Redesigning a minibinder against a Streptomyces ArsR-type protein, mutant by mutant

The binder covers a mostly helical surface of the target, an HTH arsR-type domain-containing protein from Streptomyces. That surface combines the N-terminal segment with a later stretch rich in aromatic and aliphatic side chains, edged with charged ones. All structures and outcomes here come from computation, and none was measured in the lab.

Target: MPPDVFSALANPVRRQLLDALRNGPRAVNDLAGRFELSRPAISEHLQVLRQARLVREEPRGRQRFYHLEPMPLAEVGEWLHPFEHYWRARMSSLRDLLDETALDEKDLDMKDLDEQGVDTKPTDQHSKDPQP

Starting binder, 80 residues in three helices: MSRRRRERKERVLRATVRVAREIGRGLDRYVRRRRERLRELGYSEAEAAEIAAVIREILVEQMAPERPPLLERAARILAR

Structure prediction before any mutation:
């Protein structure tokens, strides 16, 4: 993994610029407008990304469009992917407990209503009482 | 508040704290292993430290969209 890729990713603005390019190429003016930064400041960030081969430049008339290069990002993903699985598993175990807790709370609410004598069911001959 | 509701709240609190600690310790270990791997690949200590810090920052950002909704749900249970 070349250090220039991670150096390029070190700045949060550059990570956000890459995110803005996920759905297609964008012109420098469009990116400058989105980030409330001057055009020269955006161009400097884009040149750092281009030197790391994370984006490529396409001239279109007076404008330059920048395209995301997916292969170096896939390498970054391989460095991150095992930890993503780890933390997602931990969050899933908490979610499972919260789901169980919601079910228990529903049962407790029904018990509280029964203890107060509130009828929580339609009137009928209930099946658990075989006696008249 | 009934005894069963208190016990449920305690379970949720312990699990929330446990999960947060496991993720934090796991992150520290993972970043350290990445830093060591970079040294094995020939990067200097300064380079490995800088790259490891970026890896940590990206991983924290990855977790951010998922953590607030789940923690908010746990907090609602604890507030009852």
């Amino acid at each position: 993994m070349p250090p220039d890729v991670f150096s390029a990713l070190a700045n949060p603005v550059r990570r956000q610029l890459l995110d803005a390019l996920r759905n297609g190429p964008r012109a420098v003016n469009d990116l400058a407008g989105r980030f409330e930064l001057s055009r020269p400041a955006i161009s400097e960030h884009l040149q750092v990304l281009r030197q790391a081969r994370l984006v490529r430049e396409e001239p279109r008339g007076r404008q330059r469009f920048y395209h995301l290069e997916p292969m170096p990002l896939a390498e970054v993903g391989e460095w991150l992917h095992p930890f993503e699985h780890y933390w997602r598993a931990r969050m899933s175990s908490l979610r499972d407990l919260l789901d169980e807790t919601a079910l228990d709370e529903k049962d407790l609410d029904m018990k509280d209503l029964d203890e107060q004598g509130v009828d929580t069911k339609p009137t009928d001959q209930h099946s658990k009482d075989p006696q008249p | 508040m009934s005894r069963r509701r208190r016990e449920r709240k305690e379970r949720v609190l312990r699990a929330t704290v446990r999960v947060a600690r496991e993720i934090g310790r796991g992150l520290d270990r993972y970043v350290r292993r990445r830093r060591e791997r970079l040294r094995e690949l020939g990067y200097s200590e300064a380079e490995a430290a800088e790259i490891a810090a970026v890896i940590r920052e990206i991983l924290v950002e990855q977790m951010a969209p998922e953590r607030p909704p789940l923690l908010e749900r746990a907090a609602r249970i604890l507030a009852r």

Each mutant is built from the best design so far and compared with it. Changes are always in the binder.

The first mutant combines E22D in helix 1 with I58R in helix 2, and predicted binding is reduced. The shorter Asp22 keeps a backbone hydrogen bond to the target's Tyr86 but loses the salt bridge to Arg90. Ile58 lies against the target's Leu9 and Arg15, whereas Arg58 reaches Leu80 and puts a positive charge beside Arg15. Either change could hurt, and neither is kept.

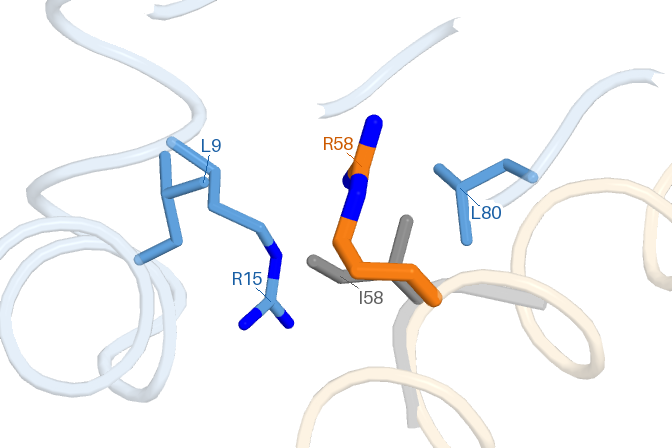
I58R near the target's Leu9, Arg15 and Leu80, with the old side chain gray, the new one orange and target residues blue. The close-ups each come from a single predicted structure, whose polar contacts are dashed; a bond that most other predictions lack is treated as absent in the text.

With V19I and Q62A, the binder is predicted to bind far worse. In the starting design, Val19 rests against the target's Arg90, and Gln62 only grazes Leu80, Glu84 and Trp87. The mutant cannot be placed reliably on the target, so the cause stays open and both changes are dropped.

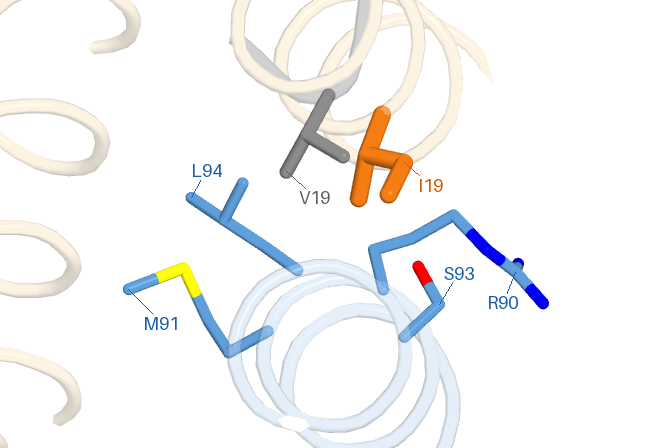
V19I laid onto the earlier pose, with the target's Arg90, Met91, Ser93 and Leu94.

R29I with Y30W leaves predicted binding about unchanged. Neither residue at 29 holds a steady contact. Tyr30 touches the target's Pro82 and Phe83 and hydrogen-bonds to the Trp79 backbone, while Trp30 keeps only Phe83. As the pose shifts, the binder's Arg34 takes over bonding to that backbone, perhaps compensating. The starting design stays.

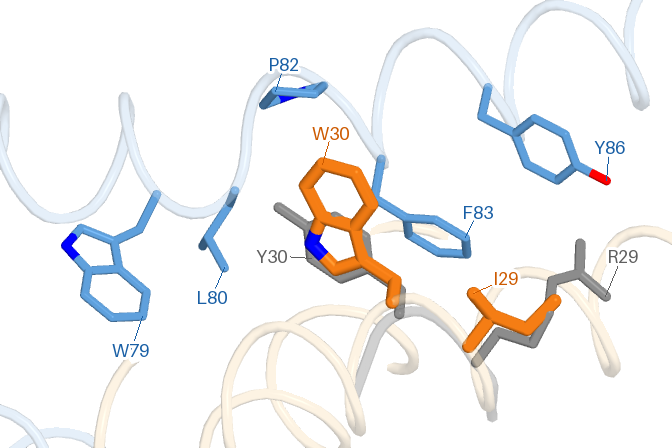
Y30W and R29I, with the target's Trp79, Leu80, Pro82, Phe83 and Tyr86.

The R8S, I23L mutant is expected to be a weaker binder and is discarded. Beforehand, Arg8 leans on the target's Thr101 and Ile23 nestles among Trp87, Arg90 and Met91. The mutant has no trustworthy placement, so its contacts cannot say which change matters.

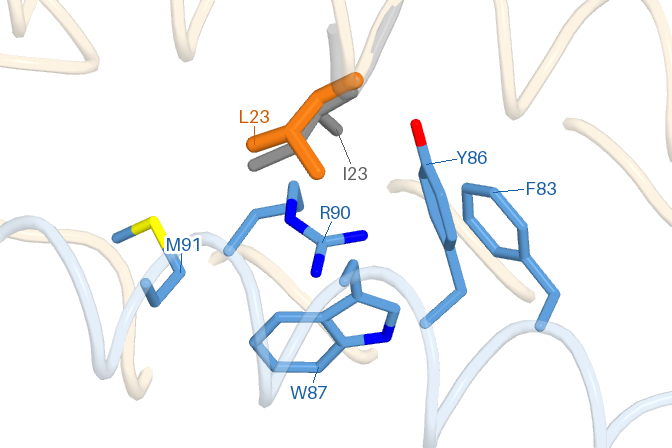
I23L superimposed on the earlier pose, among the target's Phe83, Tyr86, Trp87, Arg90 and Met91.

Next come R8Q and Y30F, and predicted binding is improved. Gln8 keeps the contact with the target's Thr101. Phe30 lacks the tyrosine hydroxyl and its hydrogen bond, but adds Leu80 to Pro82 and Phe83, suggesting that a plain ring suits this nonpolar patch. In the shifted pose, the binder's Arg34 bonds to the Trp79 backbone, Ile55 reaches Leu80 and Arg11 pairs with Glu100. Both changes carry forward.

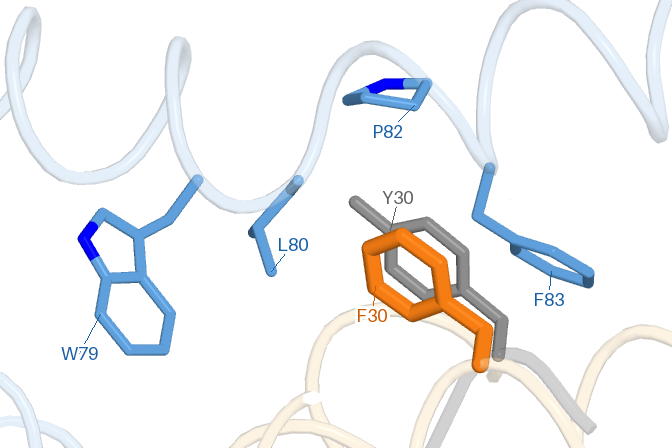
Y30F beside the target's Trp79, Leu80, Pro82 and Phe83.

Adding R11E and Q62R gives a mutant that is predicted to bind better. Glu11 trades the salt bridge with the target's Glu100 for contact with Leu97. Arg62, replacing a glutamine that hardly engages, lies along the target's Glu84 and forms a salt bridge with it. That pairing is a plausible contributor, though the pose moves too. This becomes the best design so far.

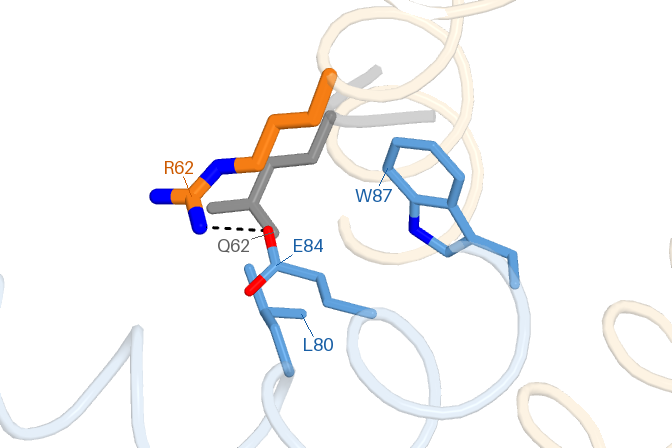
Q62R with the target's Leu80, Glu84 and Trp87.

For E11I with R34G, predicted binding is greatly reduced, and no dependable complex emerges. The changes remove Glu11, which touches the target's Leu97, and Arg34, which both covers and hydrogen-bonds to Trp79. Glycine offers no side chain and may also loosen helix 1. Neither change is retained.

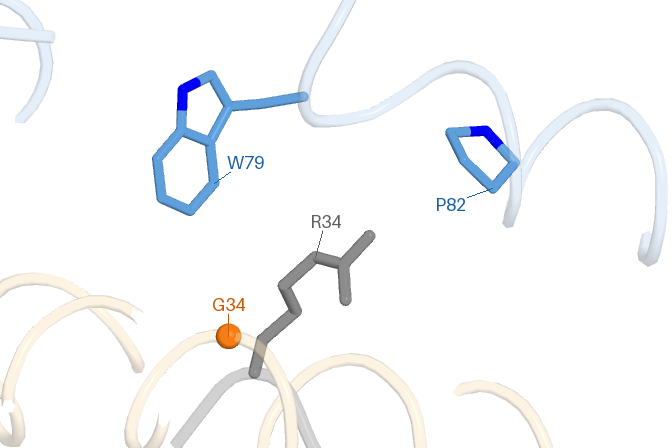
R34G next to the target's Trp79 and Pro82.

M1I plus T16Q also scores far below the best design so far in predicted binding. The binder's Met1 has no lasting contact, while Thr16 sits against the target's Leu94. A longer polar glutamine may fit poorly there, but the mutant's position is too uncertain to confirm it. Both are dropped.

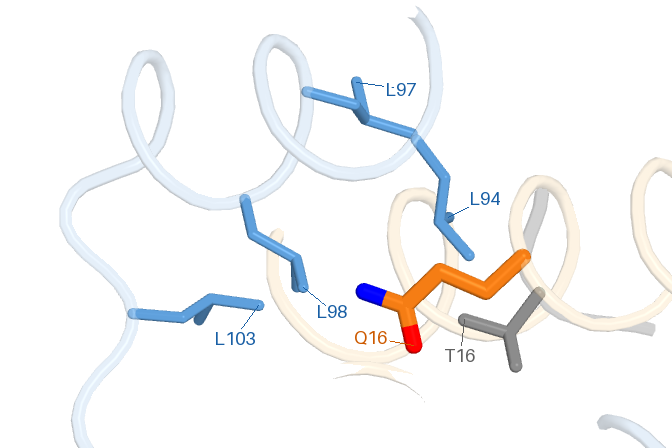
T16Q with the target's Leu94, Leu97, Leu98 and Leu103.

G26D and L71Y together make what is expected to be a weaker binder. Asp26 hydrogen-bonds to the target's Tyr86, which Gly26 only skims, and Tyr71 keeps the leucine's contacts with Met91 and Leu94. However, the binder's Glu22 loses its bond to Tyr86, Phe30 leaves Leu80 and Glu11 leaves Leu97. The added bulk may disturb the surrounding fit, and the mutant is set aside.

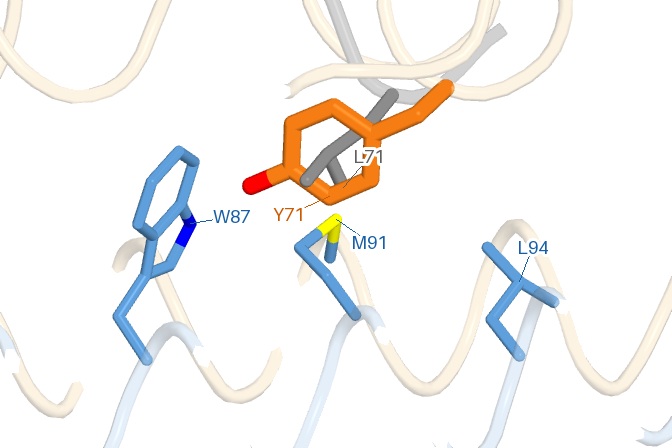
L71Y against the target's Trp87, Met91 and Leu94.

With E10A, R34Q and R67L, predicted binding is improved. Position 10 has no steady contact either way. Gln34 gives up the backbone hydrogen bond but still covers the target's Trp79. Leu67 settles against Met91, which Arg67 only brushes along with Arg95, so a nonpolar side chain seems a better match. The pose shifts and the binder's Gln8 gains a hydrogen bond to Asp104. All three changes are kept, with the credit unresolved.

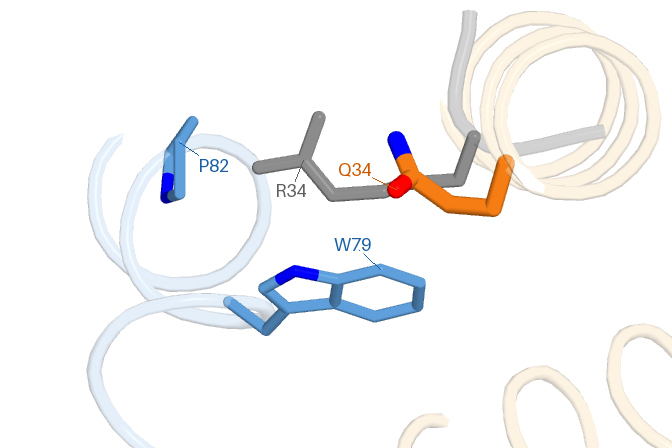
R34Q beside the target's Trp79 and Pro82.

Q8M with E11R leaves predicted binding essentially unchanged. Met8 exchanges the hydrogen bond to the target's Asp104 for contact with Thr101 and Glu105, and Arg11 leaves Leu97 to pair with Glu100 again. The trades may cancel, and the best design so far stands.

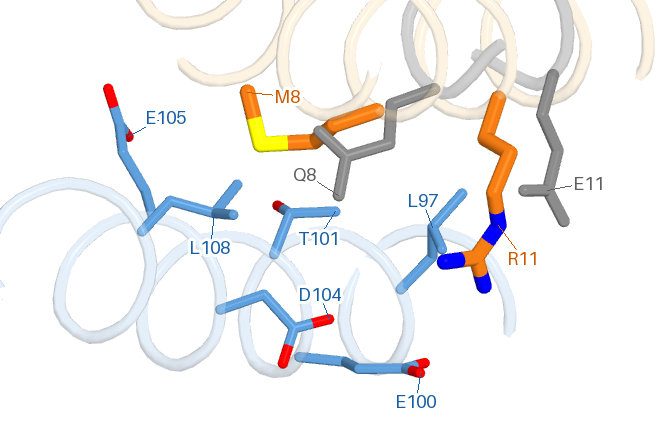
Q8M and E11R, with the target's Leu97, Glu100, Thr101, Asp104, Glu105 and Leu108.

The mutant carrying A15D, R62K and L70V is predicted to bind worse. Lys62 preserves the salt bridge to the target's Glu84. Leu70 spans Met91, Leu94, Arg95 and Leu98, but the shorter Val70 scarcely reaches even Leu98. Asp15 also puts a charge near Leu97, where alanine makes light contact. Lost nonpolar packing is a likely cause, and none of these is kept.

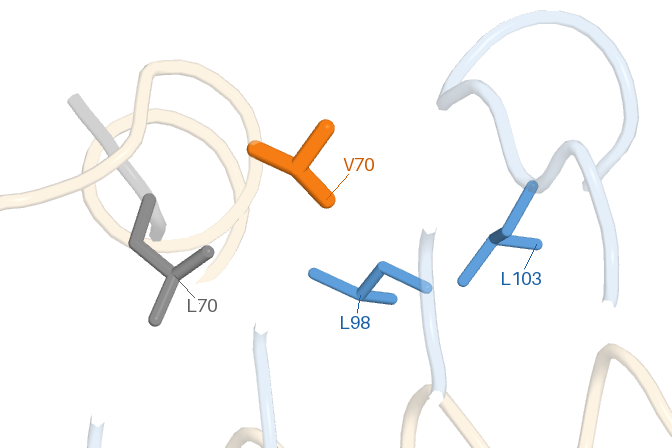
L70V, with the old binder laid onto the new pose, near the target's Leu98 and Leu103.

Under R5Q and E22V, predicted binding is reduced. Gln5 loses the arginine's salt bridge to the target's Glu105. Val22 touches Tyr86 but gives up the backbone hydrogen bond to it and the salt bridge to Arg90. Contacts gained elsewhere apparently do not make up for these losses, so the mutant is dropped.

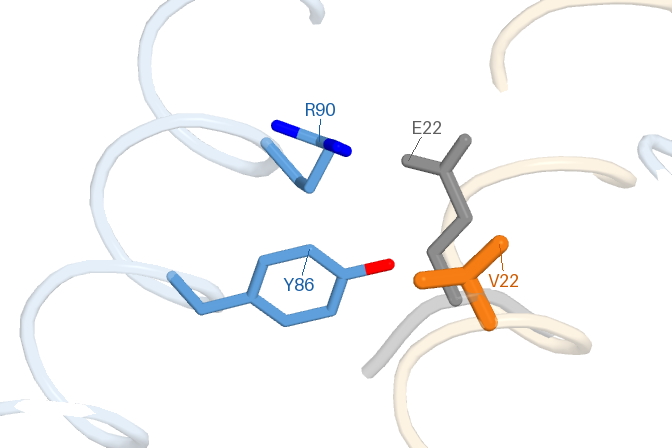
E22V, with the old binder laid onto the new pose, beside the target's Tyr86 and Arg90.

L38A with E66H is expected to be a stronger binder. Ala38 retains little of the leucine's contact with the target's Trp79. His66, in the loop before helix 3, still lies against Trp87 and Met91 but lacks the glutamate's salt bridge to Arg88. These local losses do not explain the gain. It may come from helix 2, where Glu47 now meets the target's Pro3 and Glu50 hydrogen-bonds to Ser7. Both changes carry forward.

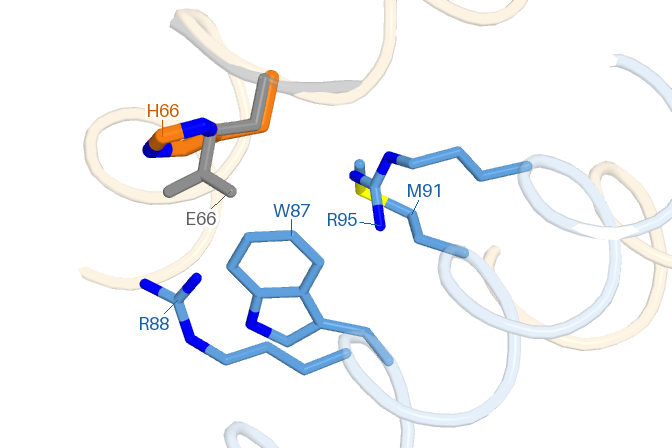
E66H with the target's Trp87, Arg88, Met91 and Arg95.

I23L, now paired with R32E, reduces predicted binding. Leu23 touches the target's Trp87 and Arg90 just as isoleucine does, and position 32 stays off the interface. The binder's Arg4 loses a salt bridge to Asp104, but the contacts offer no clear explanation. The mutant is not kept.

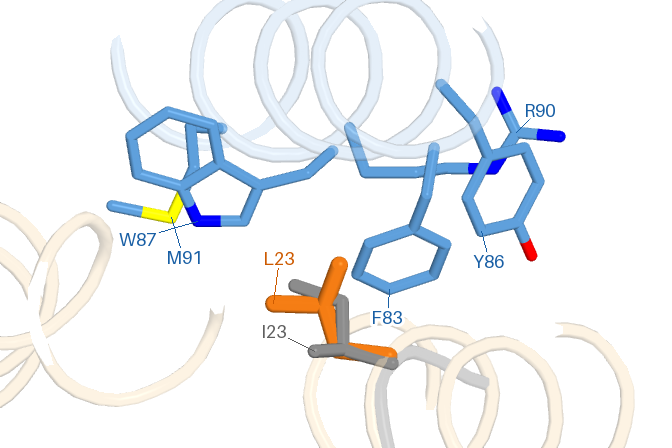
I23L among the target's Phe83, Tyr86, Trp87, Arg90 and Met91.

E11P, L70I and A74V yield a mutant predicted to bind worse. Pro11 loses the target's Leu97 and may strain helix 1. In a shifted pose, Ile70 abandons the patch from Met91 to Leu98 for Leu108, and Val74 leaves Leu98 and just brushes Leu113. As with valine at 70, branching close to the backbone may fit badly. All three are discarded.

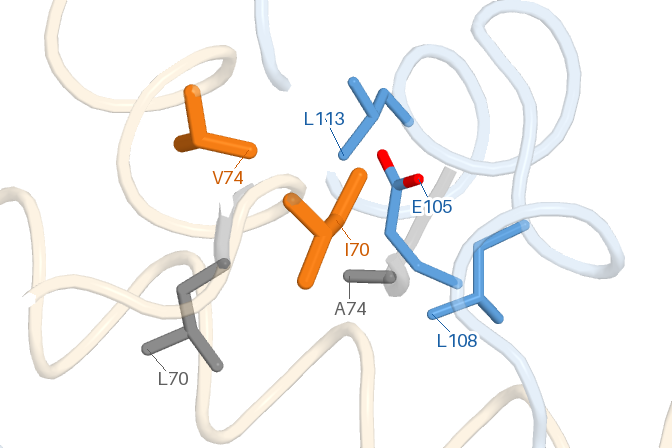
L70I and A74V, with the old binder laid onto the new pose, near the target's Glu105, Leu108 and Leu113.

With E11N and R80K, predicted binding stays about level. Asn11 has less contact with the target's Leu97 than glutamate does, while Lys80 maintains the salt bridge to Glu105, so either positive side chain appears to serve. Neither change is adopted.

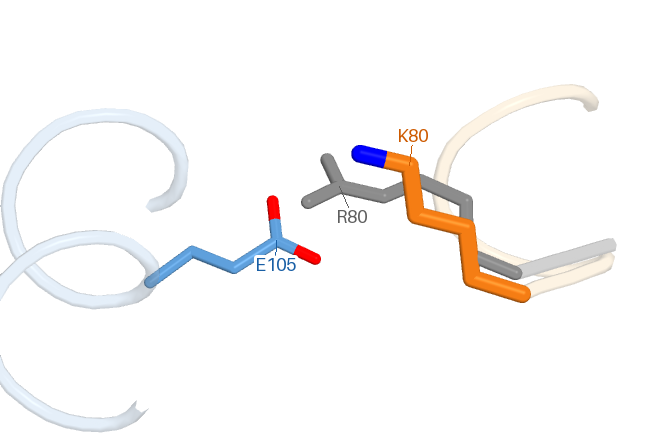
R80K beside the target's Glu105.

The overall best is the L38A, E66H mutant, which also carries R8Q, E10A, R11E, Y30F, R34Q, Q62R and R67L. It has a confidently modelled interface and is predicted to bind far better than the starting design.

Final binder: MSRRRREQKAEVLRATVRVAREIGRGLDRFVRRQRERARELGYSEAEAAEIAAVIREILVERMAPHLPPLLERAARILAR

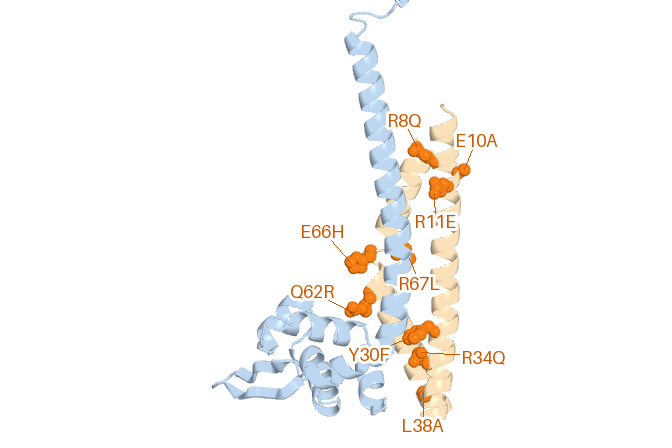
The final complex, with the target pale blue, the binder pale orange and side chains that differ from the start as orange spheres.

For this target, the predictions favor a continuous nonpolar face. The binder's Ile51, Val54, Ile55 and Ile58 cover the target's Phe6, Leu9 and Ala10. Phe30, Leu27 and Leu59 surround Phe83, with Gln34 and Leu41 on Trp79, and Ile23 and Met63 on Trp87. Leu67 and Leu70 cover Met91, and Leu70 extends to Leu94 and Leu98.

Around that face, they favor complementary charges: acidic residues at binder positions 22, 57 and 61 for the target's Arg90 and Arg15, and basic ones at 62 and 80 for Glu84 and Glu105. Positions 8 and 11 accept some variety. Since changes always come in groups, the cautions are inferences: avoid a positive charge beside the target's Arg15, and in the binder avoid replacing Glu22 or Ile23, putting valine or isoleucine at 70, or placing glycine at 34 or proline at 11.